# Mutating an antibody against acyl carrier protein

The target is an acyl carrier protein from Alphaproteobacteria: MNDITAEVRDIIVFHLGVPEAKITHDARFKDDLGADSLDLVEIVMTCEERFDLEIPTKAAVTLATVGDVVRYIETRQAEPAAPAKSVAVRRPRLSFG

The starting antibody Fv, numbered sequentially along each chain: VH: QVQLQESGAEVMKPGASVKISCKATGYTFTRYAMEWMKQRPGGGLEYIGEIIVRVGMTYYNEKFKGKATFTADTSSNTAYMQLSSLTSEDSAVYYCARGHLGDLYWGQGTTLTVSS VL: DIELTQSPATLSVTPGDSVSLSCRASQSIYKNLHWYQQKSHEPPRLLIKYASQSASGIPSRFSGSGSGTDFTLSINSVETEDFGMYFCGQKFKGRRTFGGGTKLEIK

Modelled complex:
Amino acid sequence: MNDITAEVRDIIVFHLGVPEAKITHDARFKDDLGADSLDLVEIVMTCEERFDLEIPTKAAVTLATVGDVVRYIETRQAEPAAPAKSVAVRRPRLSFG
Amino acid sequence: QVQLQESGAEVMKPGASVKISCKATGYTFTRYAMEWMKQRPGGGLEYIGEIIVRVGMTYYNEKFKGKATFTADTSSNTAYMQLSSLTSEDSAVYYCARGHLGDLYWGQGTTLTVSS
Amino acid sequence: DIELTQSPATLSVTPGDSVSLSCRASQSIYKNLHWYQQKSHEPPRLLIKYASQSASGIPSRFSGSGSGTDFTLSINSVETEDFGMYFCGQKFKGRRTFGGGTKLEIK
Repeated sequence: MNDITAEVRDIIVFHLGVPEAKITHDARFKDDLGADSLDLVEIVMTCEERFDLEIPTKAAVTLATVGDVVRYIETRQAEPAAPAKSVAVRRPRLSFG
Repeated sequence: QVQLQESGAEVMKPGASVKISCKATGYTFTRYAMEWMKQRPGGGLEYIGEIIVRVGMTYYNEKFKGKATFTADTSSNTAYMQLSSLTSEDSAVYYCARGHLGDLYWGQGTTLTVSS
Repeated sequence: DIELTQSPATLSVTPGDSVSLSCRASQSIYKNLHWYQQKSHEPPRLLIKYASQSASGIPSRFSGSGSGTDFTLSINSVETEDFGMYFCGQKFKGRRTFGGGTKLEIK
């Protein structure tokens, strides 16, 4: 189990309060985990903060399952030549431990 | 440095409407929600709701549906809360706060007095 | 809605005392409990997030503990600037609630 999947699961537990066993790769945020639109936006924003990346609104609306979020983050972190270091702003980090 | 500057104190008559502004500086306005709270004399805090600035999505606590309306202007980095049909029950200090889960950075508060 | 109950309502102490403030949730909120300090005529200030994580710039004499339904804010060796109101707060499913507050006052 990779670190990204574990962190995304923790974020979902903190936002939705569902048992970890329900948080499978195929689990759908709305139909399986009970998330509404506000929950989804907040989960996405927490992921942006946690993984120090941006998830444009157009991409965010395509993320229907837990696996979709994990794959999006993995793809973004594997991309070469990250944008020039234009952001020196220190981001607060959430610890779920 | 995160700063939230609210508009000044207001004295209003029952039945009027008021619009409180909250200008944000020191962070990327569109990356965070703006939340609104009410604090009446005696110190209790109530959550009114929030606006997700990036997309304009709002949530209102049931108690405040029909009372409060949130908007945001991304060109001026300013959030607004309108309170309608004012009564003496609306007399309170109103705070905006930058919301991101447990991170709340509060404005200085706007005192609203509603009296006949 | 998740109800937060703070106790005691008022805590009278002498500077140098160590104290604990309690917050109890009506259902489990895991570690999603935050503590705020509010001094007279000021907005609330975040002290502790997620039950035990200090906010930036908060003195080490402030610490938090707990999970589930029972949470504690501890102040080791109270200083004169610590007197004021303390609120616990949480956000769950887009809904935020606060405790009624504990007033920390000089004896």

All structures and binding outcomes here are computed predictions, not measurements.

## Light Asn32Met

Light Asn32, in CDR-L1, hydrogen-bonds to the backbone of target Phe14. What happens with methionine in its place?

The candidate ranks about the same and is set aside. Methionine rests against target Phe14 and Gly17, perhaps just repaying the lost hydrogen bond.

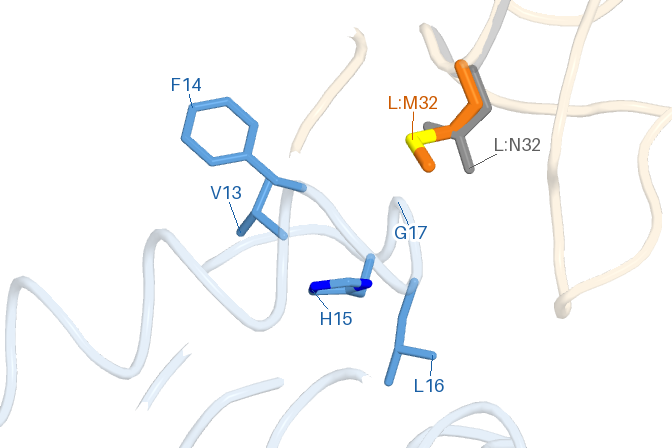
Light Asn32Met, with the old side chain in gray overlaid on the new pose, the new one in orange, and target Val13 through Gly17 in blue. Dashes in these pictures mark polar contacts in a single prediction; the text counts only contacts that most of the models share.

## Light Asn32Phe

What if that same backbone bond is traded for phenylalanine's aromatic ring?

This is a better predicted binder and becomes the working design. The ring meets target Val13, Phe14 and Phe96, and the pose shifts, moving light Lys93's hydrogen bond from the backbone of target Gly34 to that of Phe14. A rigid ring may cover this hydrophobic patch better than flexible methionine.

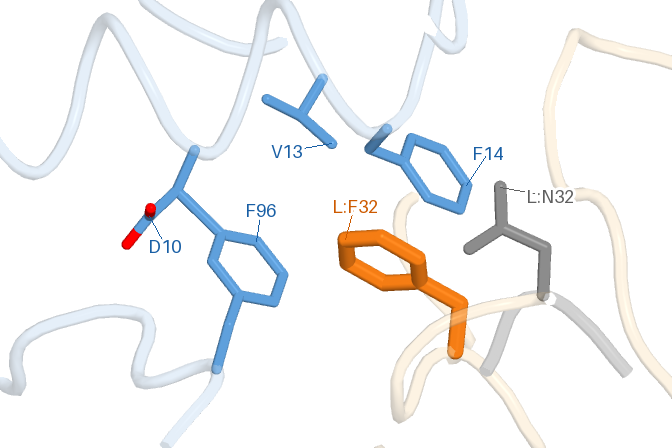
Light Asn32Phe beside target Val13, Phe14 and Phe96.

## Heavy His100Lys and Leu101Phe

In CDR-H3, heavy His100 hydrogen-bonds to target Glu49, while heavy Leu101 touches target Thr46 and Leu94. How do lysine and phenylalanine compare?

The pair ranks better, and both are kept. Lysine forms a salt bridge with target Glu49, and phenylalanine settles among target Ile11, Phe14, Thr46 and Arg50. Charge pairing and fuller packing could both help, but this candidate cannot separate them.

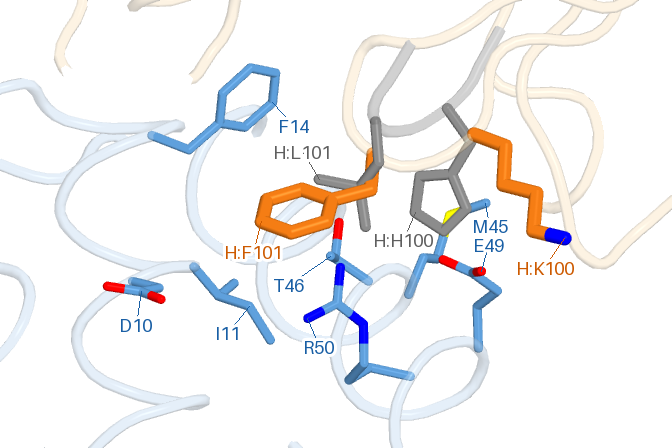
Heavy His100Lys and Leu101Phe with target Ile11, Phe14, Thr46, Glu49 and Arg50.

## Heavy Phe101His

Can histidine stand in for heavy Phe101 against target Ile11, Phe14, Thr46 and Arg50?

It makes a poorer predicted binder, so phenylalanine stays. Histidine still touches target Thr46 and hydrogen-bonds to Glu49, but loses Ile11, Phe14 and Arg50. The new polar bond apparently cannot replace that packing.

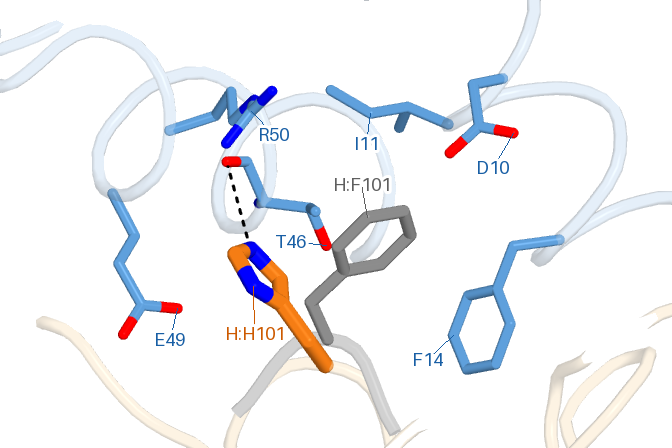
Heavy Phe101His near target Phe14, Thr46 and Glu49.

## Heavy Ala33Ser and light Phe32Asn

Heavy Ala33 grazes target Met45, and light Phe32 lies against target Phe14. What comes of serine at the first and the original asparagine at the second?

The candidate ranks far worse and is dropped. Serine still only grazes target Met45, and asparagine regains its backbone bond. The pose shifts, and heavy Phe101 loses target Phe14. Either mutation could be responsible.

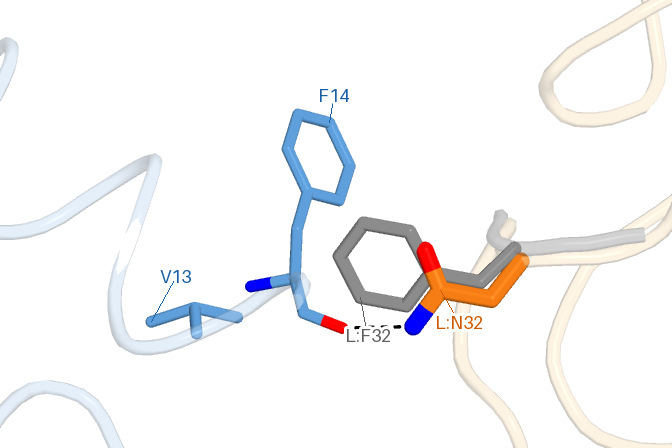
Light Phe32Asn by target Val13 and Phe14, with the old binder overlaid on the new pose.

## Light Phe32Asn

And if the only change is asparagine for light Phe32, the ring beside target Phe14?

This ranks worse, and the ring is retained. The backbone bond returns, but in the shifted pose light Lys31 loses its salt bridge to target Asp10, and light Lys91 leaves target Phe14. The ring may help position its neighbors. The milder drop suggests heavy Ala33Ser added a cost in the previous pair.

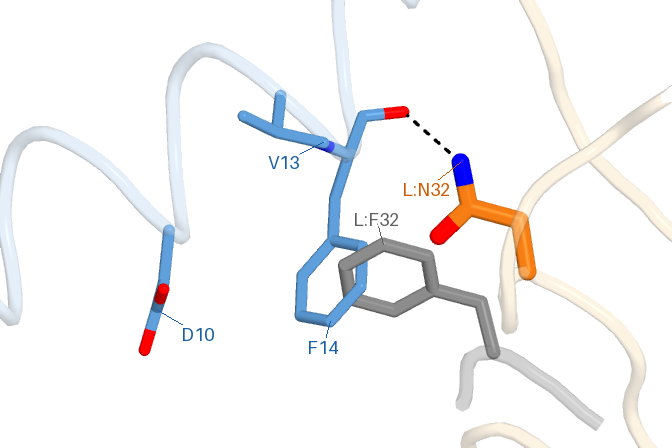
Light Phe32Asn with target Asp10, Val13 and Phe14.

## Heavy Asp103Thr

Heavy Asp103, in CDR-H3, has no lasting contact with the target. Does threonine make a difference there?

It gives a better predicted binder, which becomes the working design. Threonine makes no steady contact either, but heavy Arg31 now touches target Glu49, and heavy Arg54 reaches target Met45 and the Ile55 backbone. The effect looks indirect: removing a negative charge may suit this acidic surface, or the loop may settle differently.

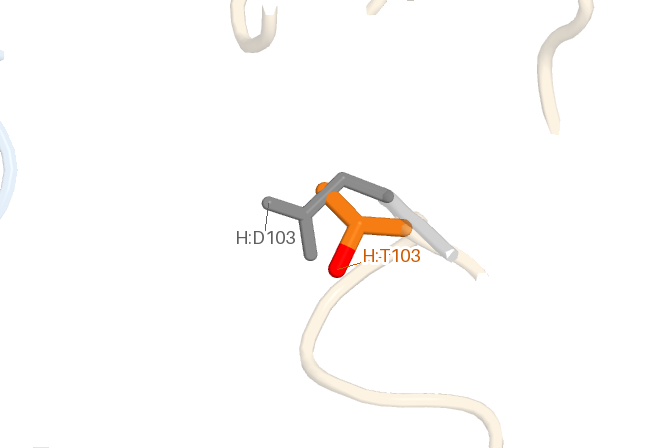
Heavy Asp103Thr, with no target residue near enough to draw.

## Heavy Tyr32His

Heavy Tyr32, in CDR-H1, leans on target Glu49. How does histidine's smaller ring fare?

The ranking is essentially unchanged, and tyrosine stays. Histidine keeps that contact, although heavy Arg31 slips off target Glu49. Either ring seems adequate.

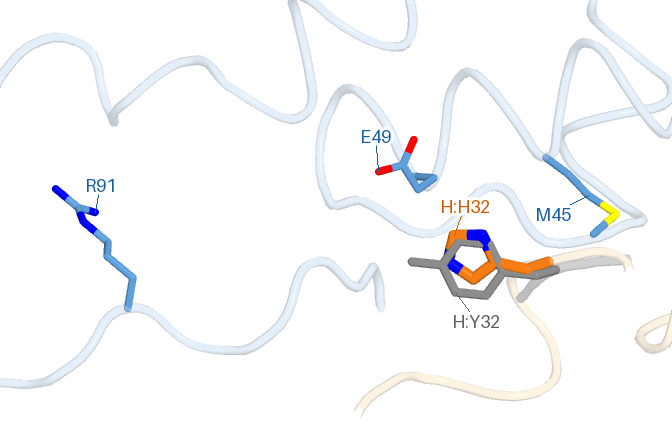
Heavy Tyr32His near target Met45, Glu49 and Arg91.

## Heavy Tyr32Lys and light Tyr30Phe

Heavy Tyr32 touches target Glu49, and light Tyr30 touches target Val13. What if the first becomes lysine and the second sheds its hydroxyl?

The result is a poorer predicted binder, and neither mutation is kept. Both new residues hold the old contacts, but heavy Arg31 loses target Glu49 and its salt bridge to Asp52. An adjacent positive charge might unsettle that arginine, though neither mutation is tested alone.

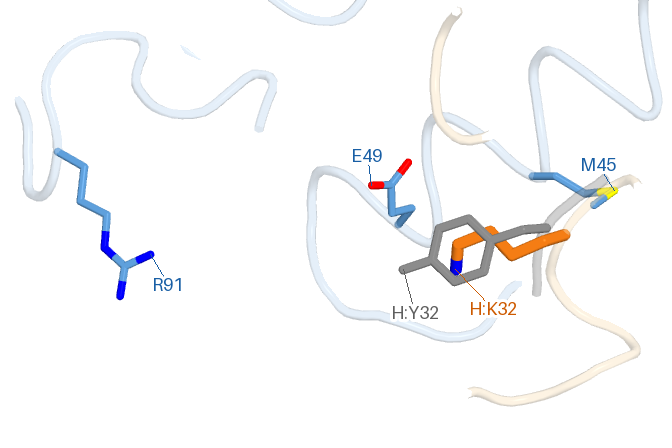
Heavy Tyr32Lys with target Met45, Glu49 and Arg91.

## Heavy Tyr32Arg and Phe101Ile

Here arginine replaces heavy Tyr32 beside target Glu49, and isoleucine replaces heavy Phe101 among target Ile11, Phe14, Thr46 and Arg50. Where does the pair land?

It ranks far worse and is discarded. Arginine gains a salt bridge to target Glu49, but isoleucine misses target Ile11 and Arg50, and heavy Arg31 again loses target Asp52. The losses seem to outweigh the new charge pair, with each mutation's share unclear.

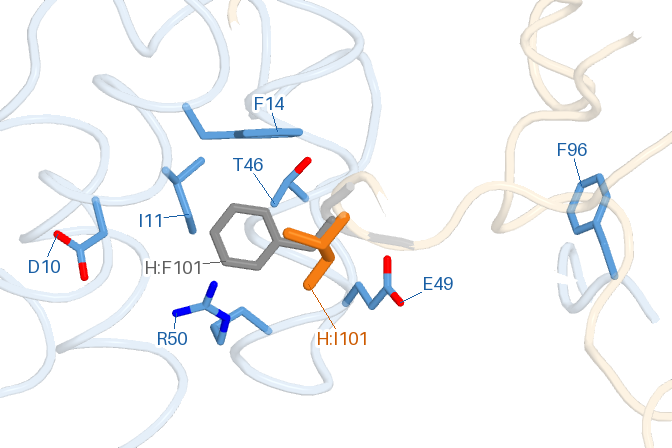
Heavy Phe101Ile among target Ile11, Phe14, Thr46, Glu49 and Arg50.

## Heavy Arg31Trp

Heavy Arg31 lies along target Glu49 and pairs with Asp52. What does tryptophan's broad ring do here?

The candidate ranks worse, so arginine remains. Tryptophan merely brushes target Met45. A neutral ring cannot form the salt bridge, which probably explains the drop.

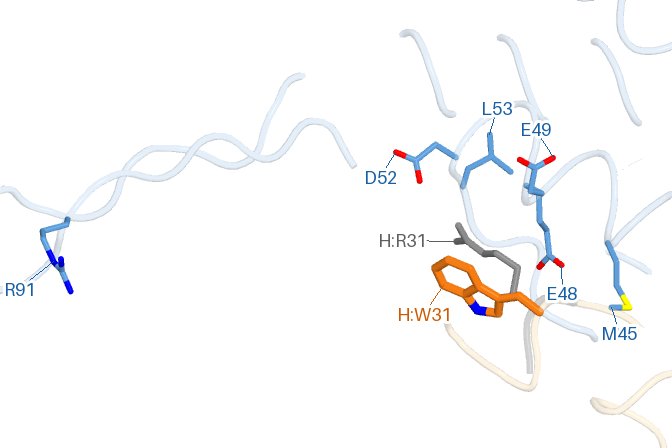
Heavy Arg31Trp near target Met45, Glu49 and Asp52.

## Light Phe32Asn and Gln53Glu

Light Phe32 contacts target Phe14, while light Gln53, in CDR-L2, has no stable target partner. How do asparagine and glutamate do together?

They make a far poorer predicted binder and are left behind. Asparagine bonds to the target Phe14 backbone, glutamate skims target Phe96, and heavy Phe101 loses target Ile11. Removing the ring was already costly alone, and extra negative charge near an acidic target may compound that.

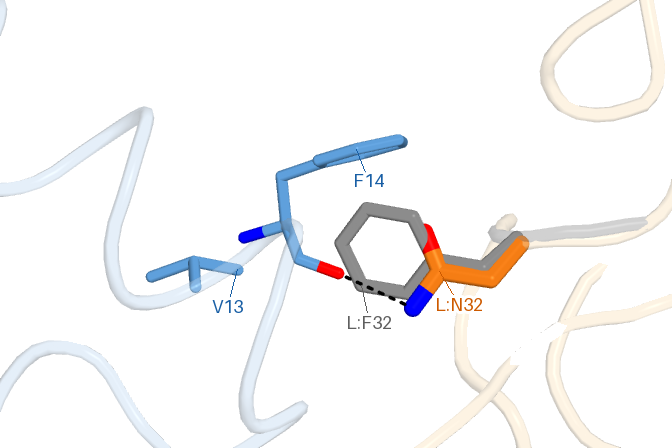
Light Phe32Asn beside target Val13 and Phe14, with the old binder superimposed on the new pose.

## Heavy Gly102Tyr

Heavy Gly102 only just reaches target Phe14. What follows from giving it a tyrosine side chain?

The candidate ranks far worse, and glycine stays. Tyrosine does lie against target Phe14, but heavy Lys100 loses its salt bridge to target Glu49. The loop may need glycine's small size or backbone freedom.

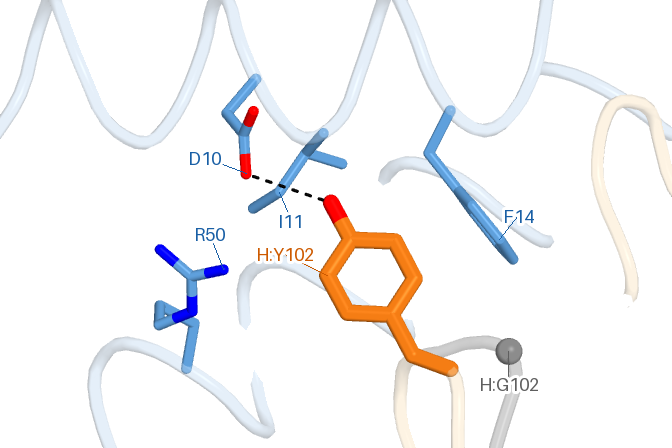
Heavy Gly102Tyr with target Asp10, Ile11, Phe14 and Arg50.

## Light Phe92Val

Light Phe92, in CDR-L3, covers target Val13, Phe14 and Gly17. Does shrinking it to valine matter?

The two rank about level, and the working design stands. Valine touches the same residues only lightly, while light Phe32 picks up target Asp10 and Val13, possibly compensating.

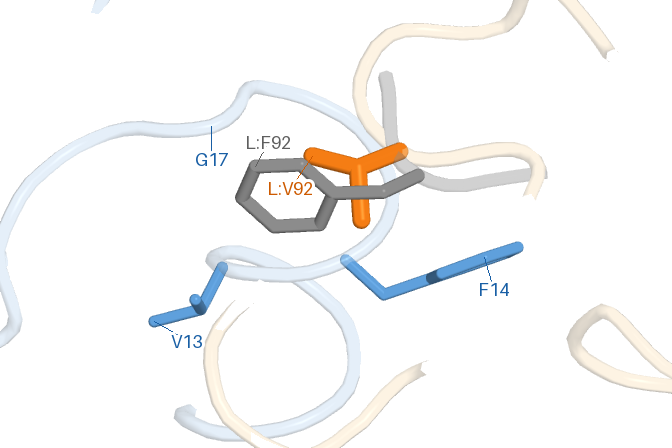
Light Phe92Val by target Val13, Phe14 and Gly17.

## Heavy Phe101Ile

What does isoleucine do by itself in place of heavy Phe101, which spans target Ile11, Phe14, Thr46 and Arg50?

It yields a far poorer predicted binder and is not adopted. Isoleucine holds target Phe14 and Thr46 but loses Ile11 and Arg50. Being hydrophobic seems insufficient without phenylalanine's reach and flat shape.

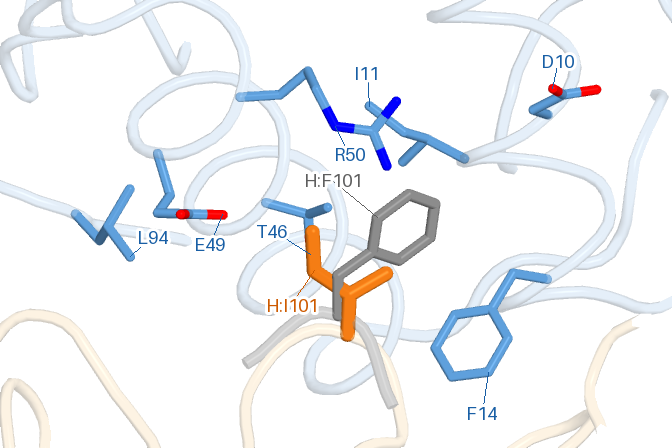
Heavy Phe101Ile beside target Ile11, Phe14, Thr46 and Arg50.

## What this target wants

The best design carries light Asn32Phe with heavy His100Lys, Leu101Phe and Asp103Thr. It ranks far better than the start, and its interface is confidently predicted.

Its sequence: VH: QVQLQESGAEVMKPGASVKISCKATGYTFTRYAMEWMKQRPGGGLEYIGEIIVRVGMTYYNEKFKGKATFTADTSSNTAYMQLSSLTSEDSAVYYCARGKFGTLYWGQGTTLTVSS VL: DIELTQSPATLSVTPGDSVSLSCRASQSIYKFLHWYQQKSHEPPRLLIKYASQSASGIPSRFSGSGSGTDFTLSINSVETEDFGMYFCGQKFKGRRTFGGGTKLEIK

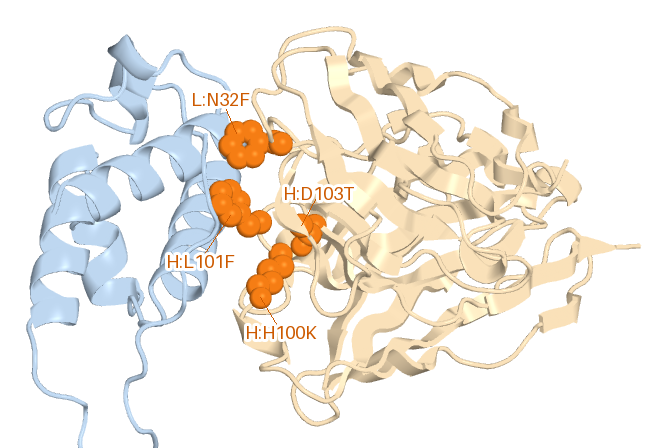
The final complex, with the target pale blue, the binder pale orange and the mutated side chains as orange spheres.

The predictions favor hydrophobic rings around target Phe14, above all phenylalanine at heavy 101 and light 32. They also favor positive side chains facing the target's acidic stretch: heavy Arg31 at target Asp52, heavy Lys100 at target Glu49 and, judging by contacts alone, heavy Arg54 at target Glu48. Neutral threonine is preferred to aspartate at heavy 103, while heavy 32 tolerates histidine and light 92 tolerates valine.

They argue against histidine or isoleucine at heavy 101, asparagine at light 32, tryptophan at heavy 31 and a bulky replacement for heavy Gly102. In these models, a new hydrogen bond or salt bridge does not make up for losing the aromatic packing around target Phe14.